Interviewer: The target is a DUF6894 domain-containing protein from Methylobacterium: MPRFYFDLDDGRHSTPDEEGGDHVDAEAARKELVGSLAQMANDQLPDGNVRDFYGILKDANGKALFKATISLRSGWIT

The starting minibinder is: SVTLKMLVRLLKNGKYRVTVGGKTFVIEKSQLAEAIVAMADGEDLEDLFPLEDFEDDDAEDLIQITVKQELEDLNN

In silico complex, binder last:
Amino acid sequence: MPRFYFDLDDGRHSTPDEEGGDHVDAEAARKELVGSLAQMANDQLPDGNVRDFYGILKDANGKALFKATISLRSGWIT
Amino acid sequence: SVTLKMLVRLLKNGKYRVTVGGKTFVIEKSQLAEAIVAMADGEDLEDLFPLEDFEDDDAEDLIQITVKQELEDLNN
């Protein structure tokens, strides 16, 4: 199974992925990346007034294949 | 790139009320990440989570979650 690497940034700290993970293909790895970003965002709820989470999927050669951003904006409904 | 929006309200029972594409779902907090992934993949959330029209007692927060995905321009 090919190995992929996730570069994750929660708006404060970048989390390097030195170990990587094996996935059936790039689409499976992409879903895992988005899931990781979604979990990071969920961990900030409900207190994330303005928060951005970034992720880049890379292959074993360091080639960026996919980028996702999750943005939180909170406020009262008026 | 593709931009998708999800509105999330924290309910008093500890669940989330989630609105995507004009449809509303009630999910557990542990399911929010799965719901975000399903939205990002263009799946119908009603196939994953039943539609529930429970009345909110009080909404403490409204949180807008925007997912932006970019495949192009990263590596030509």

Every structure and binding verdict here comes from prediction, not measurement.

Before I put N75D on the order sheet, does it hurt binding? The binder's N75 sits in a loop, with no lasting target contact.

Designer: No, it's predicted to be essentially neutral. The aspartate finds no steady partner either, so its charge probably has little to act on. We keep the starting sequence as the working design.

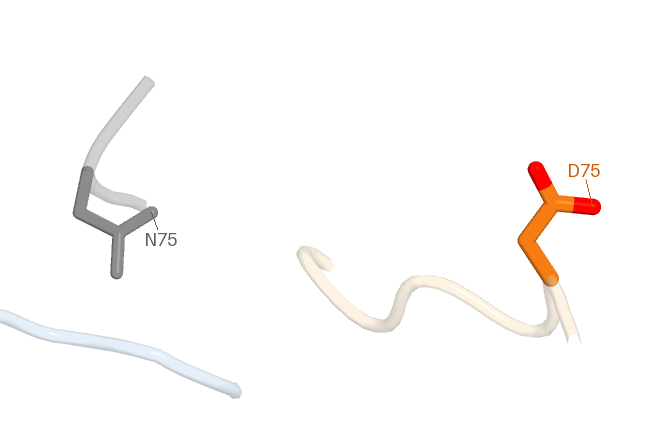
N75D with the old binder overlaid on the new pose, old side chain gray and new orange; target residues would be blue, but none is near enough to draw. Each close-up shows one of several predicted models, with close polar atoms joined by dashes; the description keeps to bonds found in a majority of the models.

Interviewer: What would you expect T66M to do? T66, in the binder's fourth strand, makes a backbone hydrogen bond with target S71.

Designer: Probably nothing to binding strength. Methionine keeps the bond and also rests against S71. Pairing between strands runs through the backbone, which may explain why either side chain serves. T66 stays.

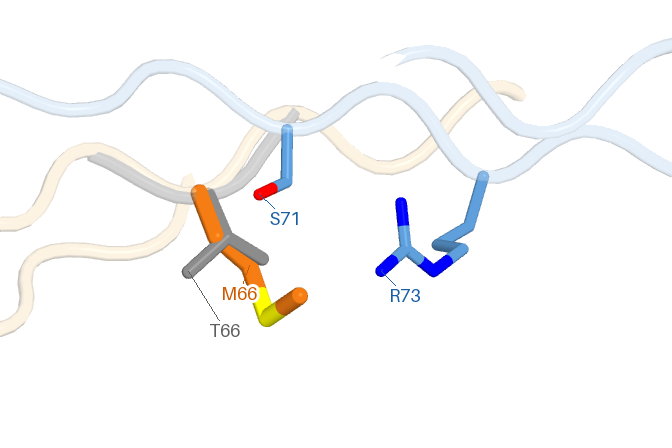
T66M beside target S71 and R73.

Interviewer: How does I65S+L74E affect the bound state? The binder's I65, on that strand, packs against target L72, and its loop residue L74 against target F66.

Designer: The bound state is predicted to be destabilised, so we keep neither change. The binder can't be placed reliably enough to read new contacts. Both changes put polar groups where hydrophobic side chains met, a plausible cost, but I can't divide the blame.

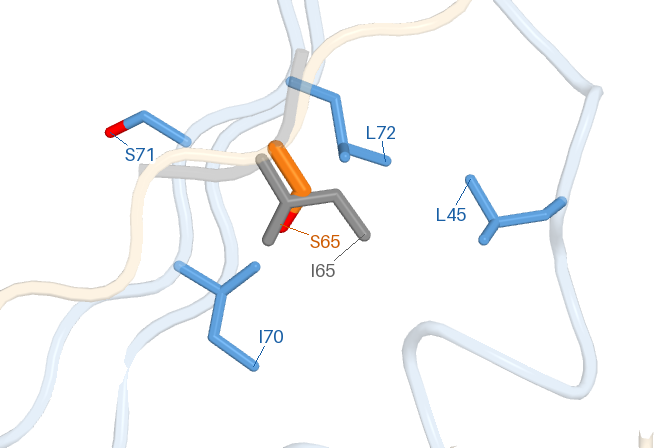
I65S with target L45, I70, S71 and L72.

Interviewer: Should L62Y be considered a gain-of-binding change? L62, also on the fourth strand, pairs with the backbone of target G75 and touches target I77.

Designer: Yes, it gains predicted binding and joins the working design. Tyrosine keeps both interactions, while the binder's neighbouring I63 picks up target L72. The strand may settle more snugly, though the contacts at 62 itself don't explain the gain.

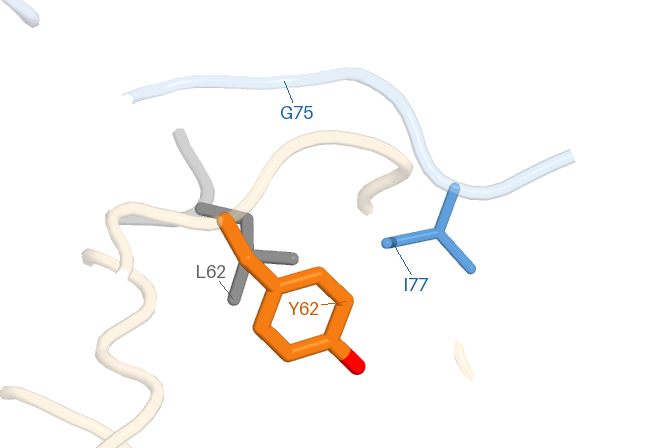
L62Y beside target G75 and I77.

Interviewer: What's the verdict on K29S? K29, in the binder's first helix, hydrogen-bonds through its backbone to target N42.

Designer: Indifferent: no real change is predicted. Serine makes the same bond, which doesn't require a lysine side chain. We keep K29.

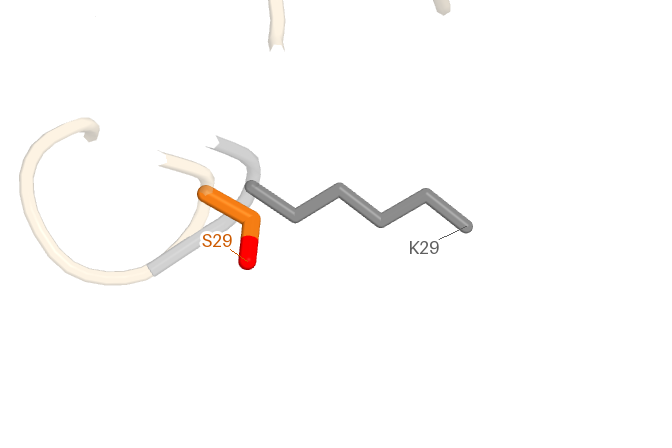
K29S, with no target residue near enough to draw.

Interviewer: Is V67S worse at binding than the working design? V67 lies on the fourth strand, against target I70.

Designer: Yes, it's predicted to be far worse, and valine stays. No dependable bound arrangement emerges. My inference is that a small, polar serine can't replace the hydrophobic cover that valine gives I70.

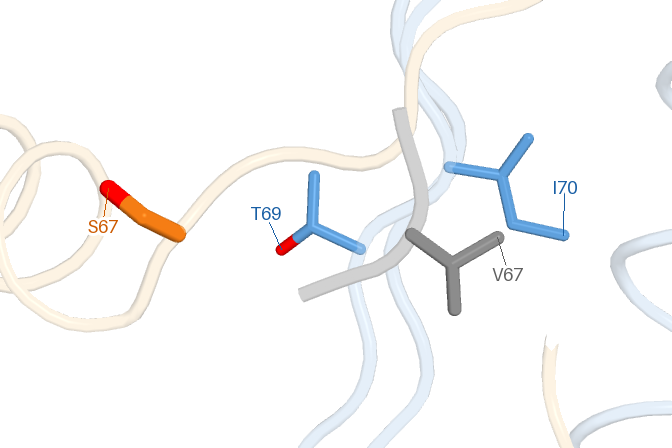
V67S overlaid on the earlier design's pose, with target T69 and I70.

Interviewer: Before I order Y62S, does it hurt binding? That tyrosine has the backbone bond to target G75 and leans on target I77.

Designer: No, it's essentially neutral in the prediction. Serine only grazes target R73, S74, G75 and I77, so the ring appears dispensable, and bulk alone can't explain tyrosine's advantage over leucine. With no gain from serine, Y62 remains.

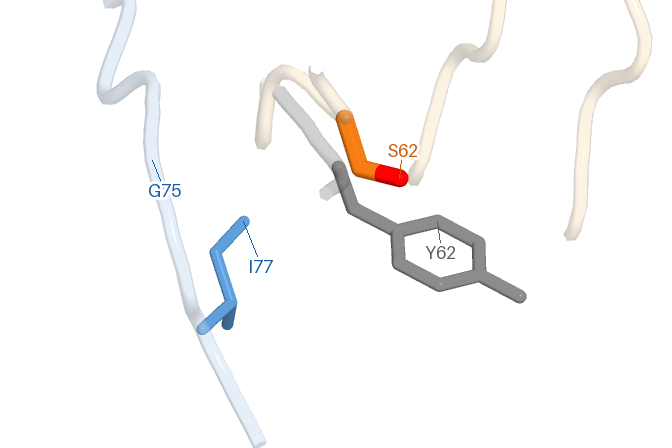
Y62S beside target G75 and I77.

Interviewer: What would you expect from L32M+L71F? The binder's L32, in the first helix, contacts target N42 and L45. Its L71, in the loop after the fourth strand, just brushes target L65 and F66.

Designer: I'd expect stronger binding, and both changes enter the working design. M32 keeps the same partners, while F71 packs against target R30 and F66. Binder K29 adds hydrogen bonds to target N42 and binder L10 meets target P46, although binder I63 loses target L72 and binder E72 loses target A64. A phenyl ring suits both an aromatic neighbour and arginine's long side chain, and flexible methionine may let the helix settle, but neither change can take the credit alone.

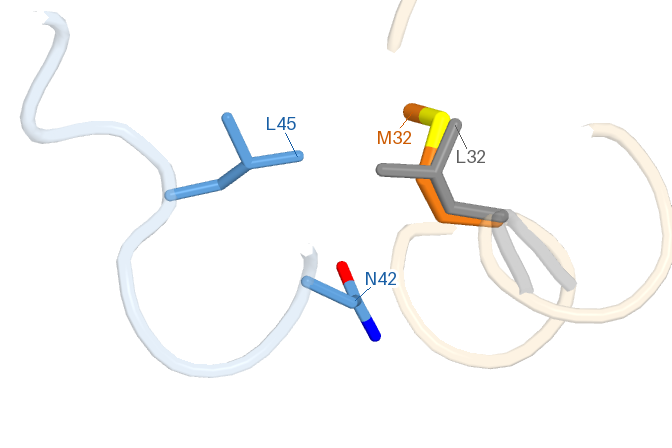
L32M beside target N42 and L45.

Interviewer: How would you characterise the impact of M32R+V67L? M32 sits against target N42 and L45, and V67 against target I70.

Designer: The modelled bound state is destabilised, so we drop both. R32 keeps its neighbours and hydrogen-bonds to N42, and L67 still touches I70. However, binder K29 loses backbone-mediated bonds with N42, and binder L10 leaves target P46. A charge beside the target's L45 may be unwelcome, or leucine may fit the strand less well than valine. A new hydrogen bond is no guarantee of improvement.

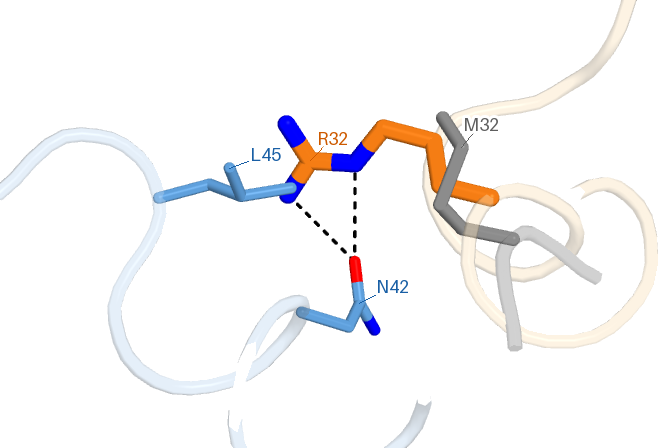
M32R beside target N42 and L45.

Interviewer: Does Y16L+Y62T count as a gain-of-binding design? Y16, in the binder's second strand, packs against target L45, while Y62 engages target G75 and I77.

Designer: No, it loses a great deal of predicted binding, and both tyrosines stay. T62 preserves the contacts there, but L16 only skims target N42 and L45, and binder K29 loses hydrogen bonds to both. Since position 62 tolerates serine, I suspect the missing ring at 16, though that change isn't isolated.

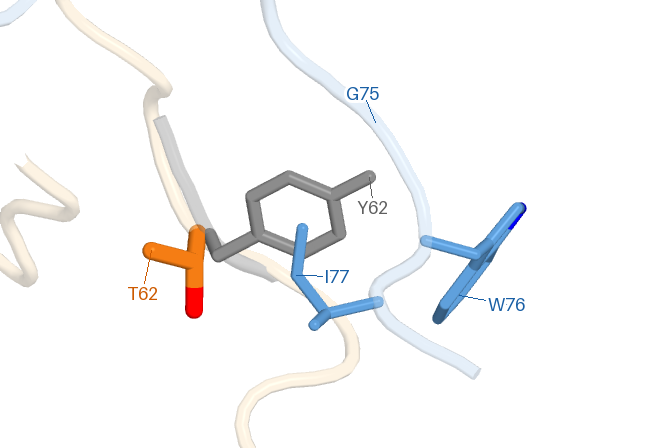
Y62T with target G75, W76 and I77.

Interviewer: What's the binding verdict on K29H? K29 now hydrogen-bonds to target N42 and the backbone of target L45, and also lies against L45.

Designer: No real change is predicted, so lysine stays. Histidine retains most of that bonding and packs against N42 instead, while binder E60 gains a backbone bond to target I77. Given the earlier serine result, side-chain identity at 29 seems to matter little.

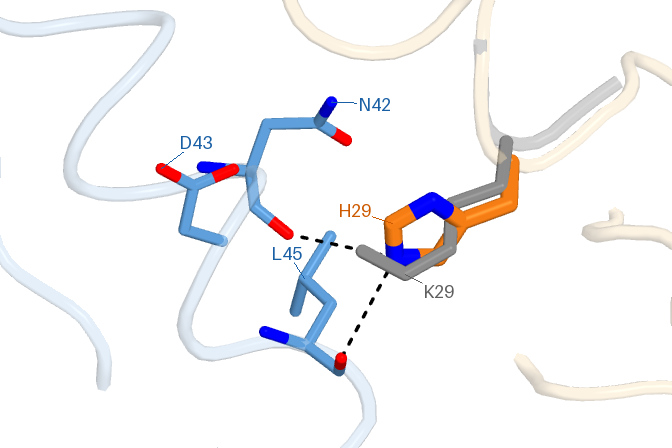
K29H with target N42, D43 and L45.

Interviewer: Is Q69Y worse than the working design? Q69, on the fourth strand, hydrogen-bonds to target R30 and touches target F66.

Designer: Yes, its computed binding is far worse, so Q69 stays. Tyrosine contacts target V34, F66 and A68, but the bond to R30 disappears, and binder F71 loses R30 too. The ring may crowd a site better suited to a slimmer polar side chain.

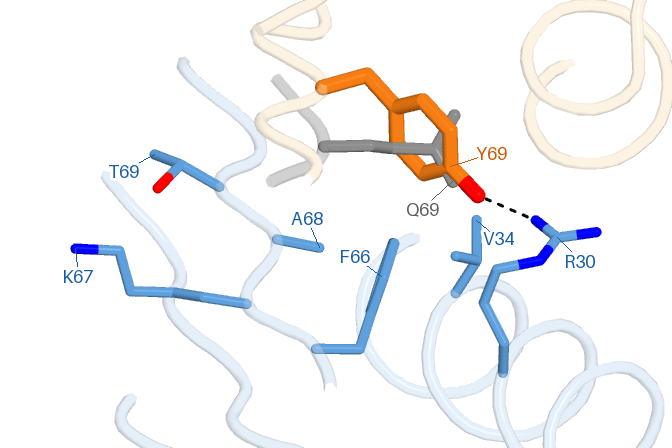
Q69Y among target R30, V34, F66 and A68.

Interviewer: Before D61A goes on the order sheet, does it hurt? D61, early in the fourth strand, makes only glancing contact with target G75 and W76.

Designer: No, it's actually predicted to help, and we carry it forward. Alanine packs against W76, as does binder L10 now, and binder E60 pairs with the backbone of target I77. Some contacts from the binder's helix shift, with M32 leaving target N42. Removing a charge probably lets the tryptophan rest on a more hydrophobic surface.

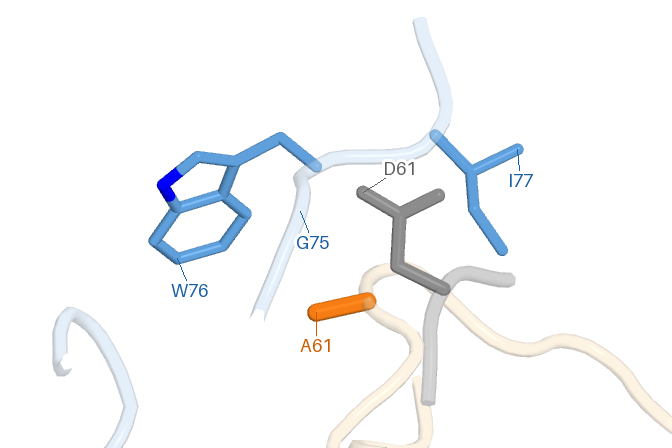
D61A with target G75, W76 and I77.

Interviewer: What would E70D do to binding strength, if anything? E70, at the strand's other end, pairs with the backbone of target K67 and packs against that residue.

Designer: Nothing much, by the prediction. The shorter aspartate keeps the backbone bond but loses the packing, and binder L74 slips off target F66 and K67. The backbone pairing seems to be what counts here. We retain E70.

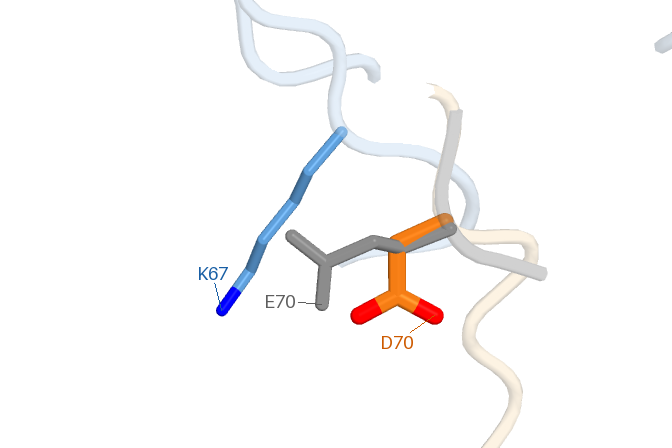
E70D beside target K67.

Interviewer: What does K29H+E60L do to the bound state? K29 bonds to target N42 and touches target L45; E60, on the fourth strand, has its backbone bond to target I77.

Designer: Its predicted stability is essentially unaltered, so neither is adopted. Histidine bonds to and packs against both N42 and L45, and leucine maintains the pairing with I77. Those extra histidine contacts bring no evident net benefit, consistent with a tolerant position 29.

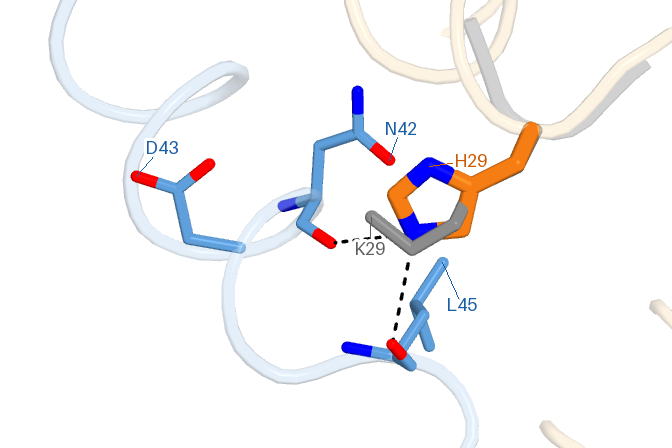
K29H near target N42, D43 and L45.

Interviewer: Is Q64R+V67I a gain-of-binding design? On the fourth strand, Q64 pairs with the backbone of target R73, and V67 meets target I70.

Designer: No, predicted binding is about level, and the working design stands. Both interactions survive, although binder L74 loses contacts. Isoleucine is hydrophobic and beta-branched like valine, which may be why it serves where serine doesn't. Arginine beside R73 shows no obvious penalty in this pair.

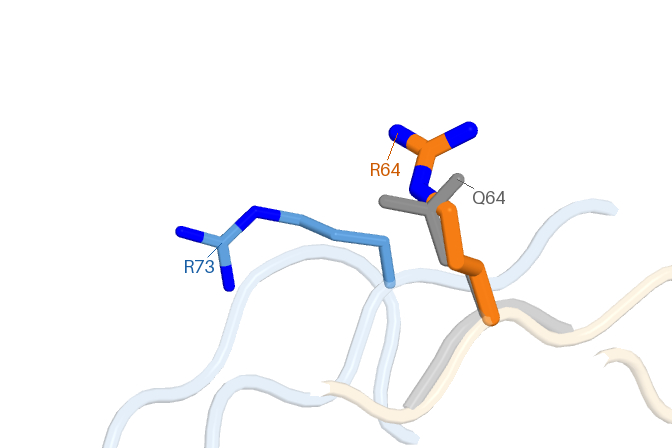
Q64R beside target R73.

Interviewer: What's the verdict on E60L alone? E60's link to target I77 is through the backbone.

Designer: Indifferent, according to the prediction, so E60 stays. Leucine makes the same bond, suggesting the side chain contributes little. Binder L74 loses target A64, L65 and F66 without apparent cost.

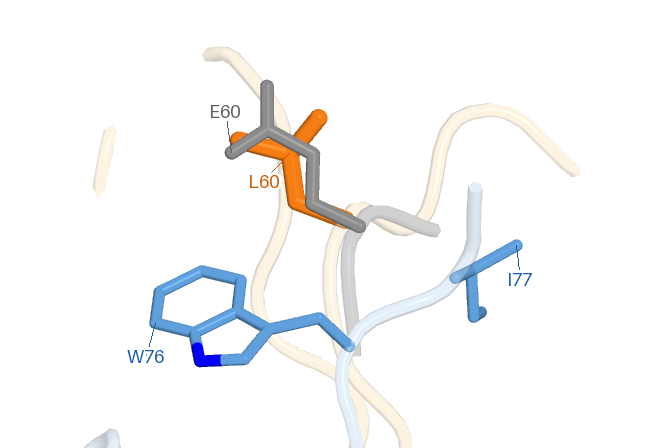
E60L beside target W76 and I77.

Interviewer: Which design comes out best overall?

Designer: The one carrying L32M+D61A+Y62 and F71, that is, L32M+D61A+L62Y+L71F relative to the start. It's predicted to bind far better, with a confidently modelled interface: SVTLKMLVRLLKNGKYRVTVGGKTFVIEKSQMAEAIVAMADGEDLEDLFPLEDFEDDDAEAYIQITVKQEFEDLNN

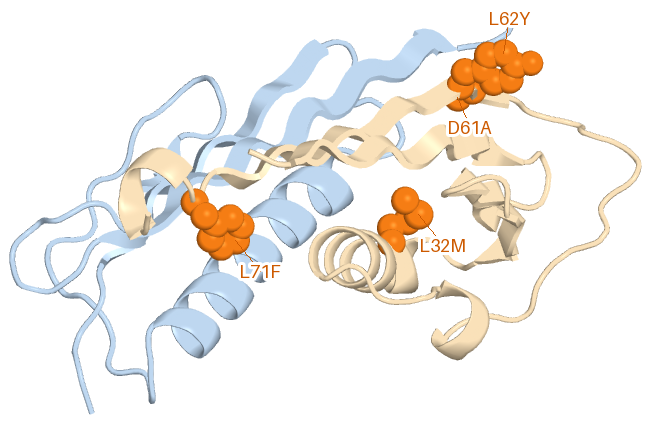
The final complex, target pale blue and binder pale orange, with side chains that differ from the start as orange spheres.

Interviewer: So what does this target want from a binder?

Designer: The predictions favor a strand, binder residues 60 to 70, paired along the target's backbone from I77 to K67, with the first helix lying against the target's helix around V34 to N42. On the binder, they favor valine or isoleucine at 67, glutamine at 69 and a small nonpolar residue at 61, facing target W76. Tyrosine beats leucine at 62, although serine does about as well as tyrosine.

Paired changes suggest, less firmly, a hydrophobic residue at 65, tyrosine at 16, and methionine at 32 together with phenylalanine at 71. Binder positions 29, 60, 64, 66, 70 and 75 accept the replacements tried, probably because they act mainly through the backbone or make no lasting contact.

The predictions argue most clearly against serine at 67 and a bulky tyrosine at 69. They also disfavor I65S+L74E, M32R+V67L and Y16L+Y62T, each of which alters side chains facing the target's hydrophobic surface around L45, I70 and L72.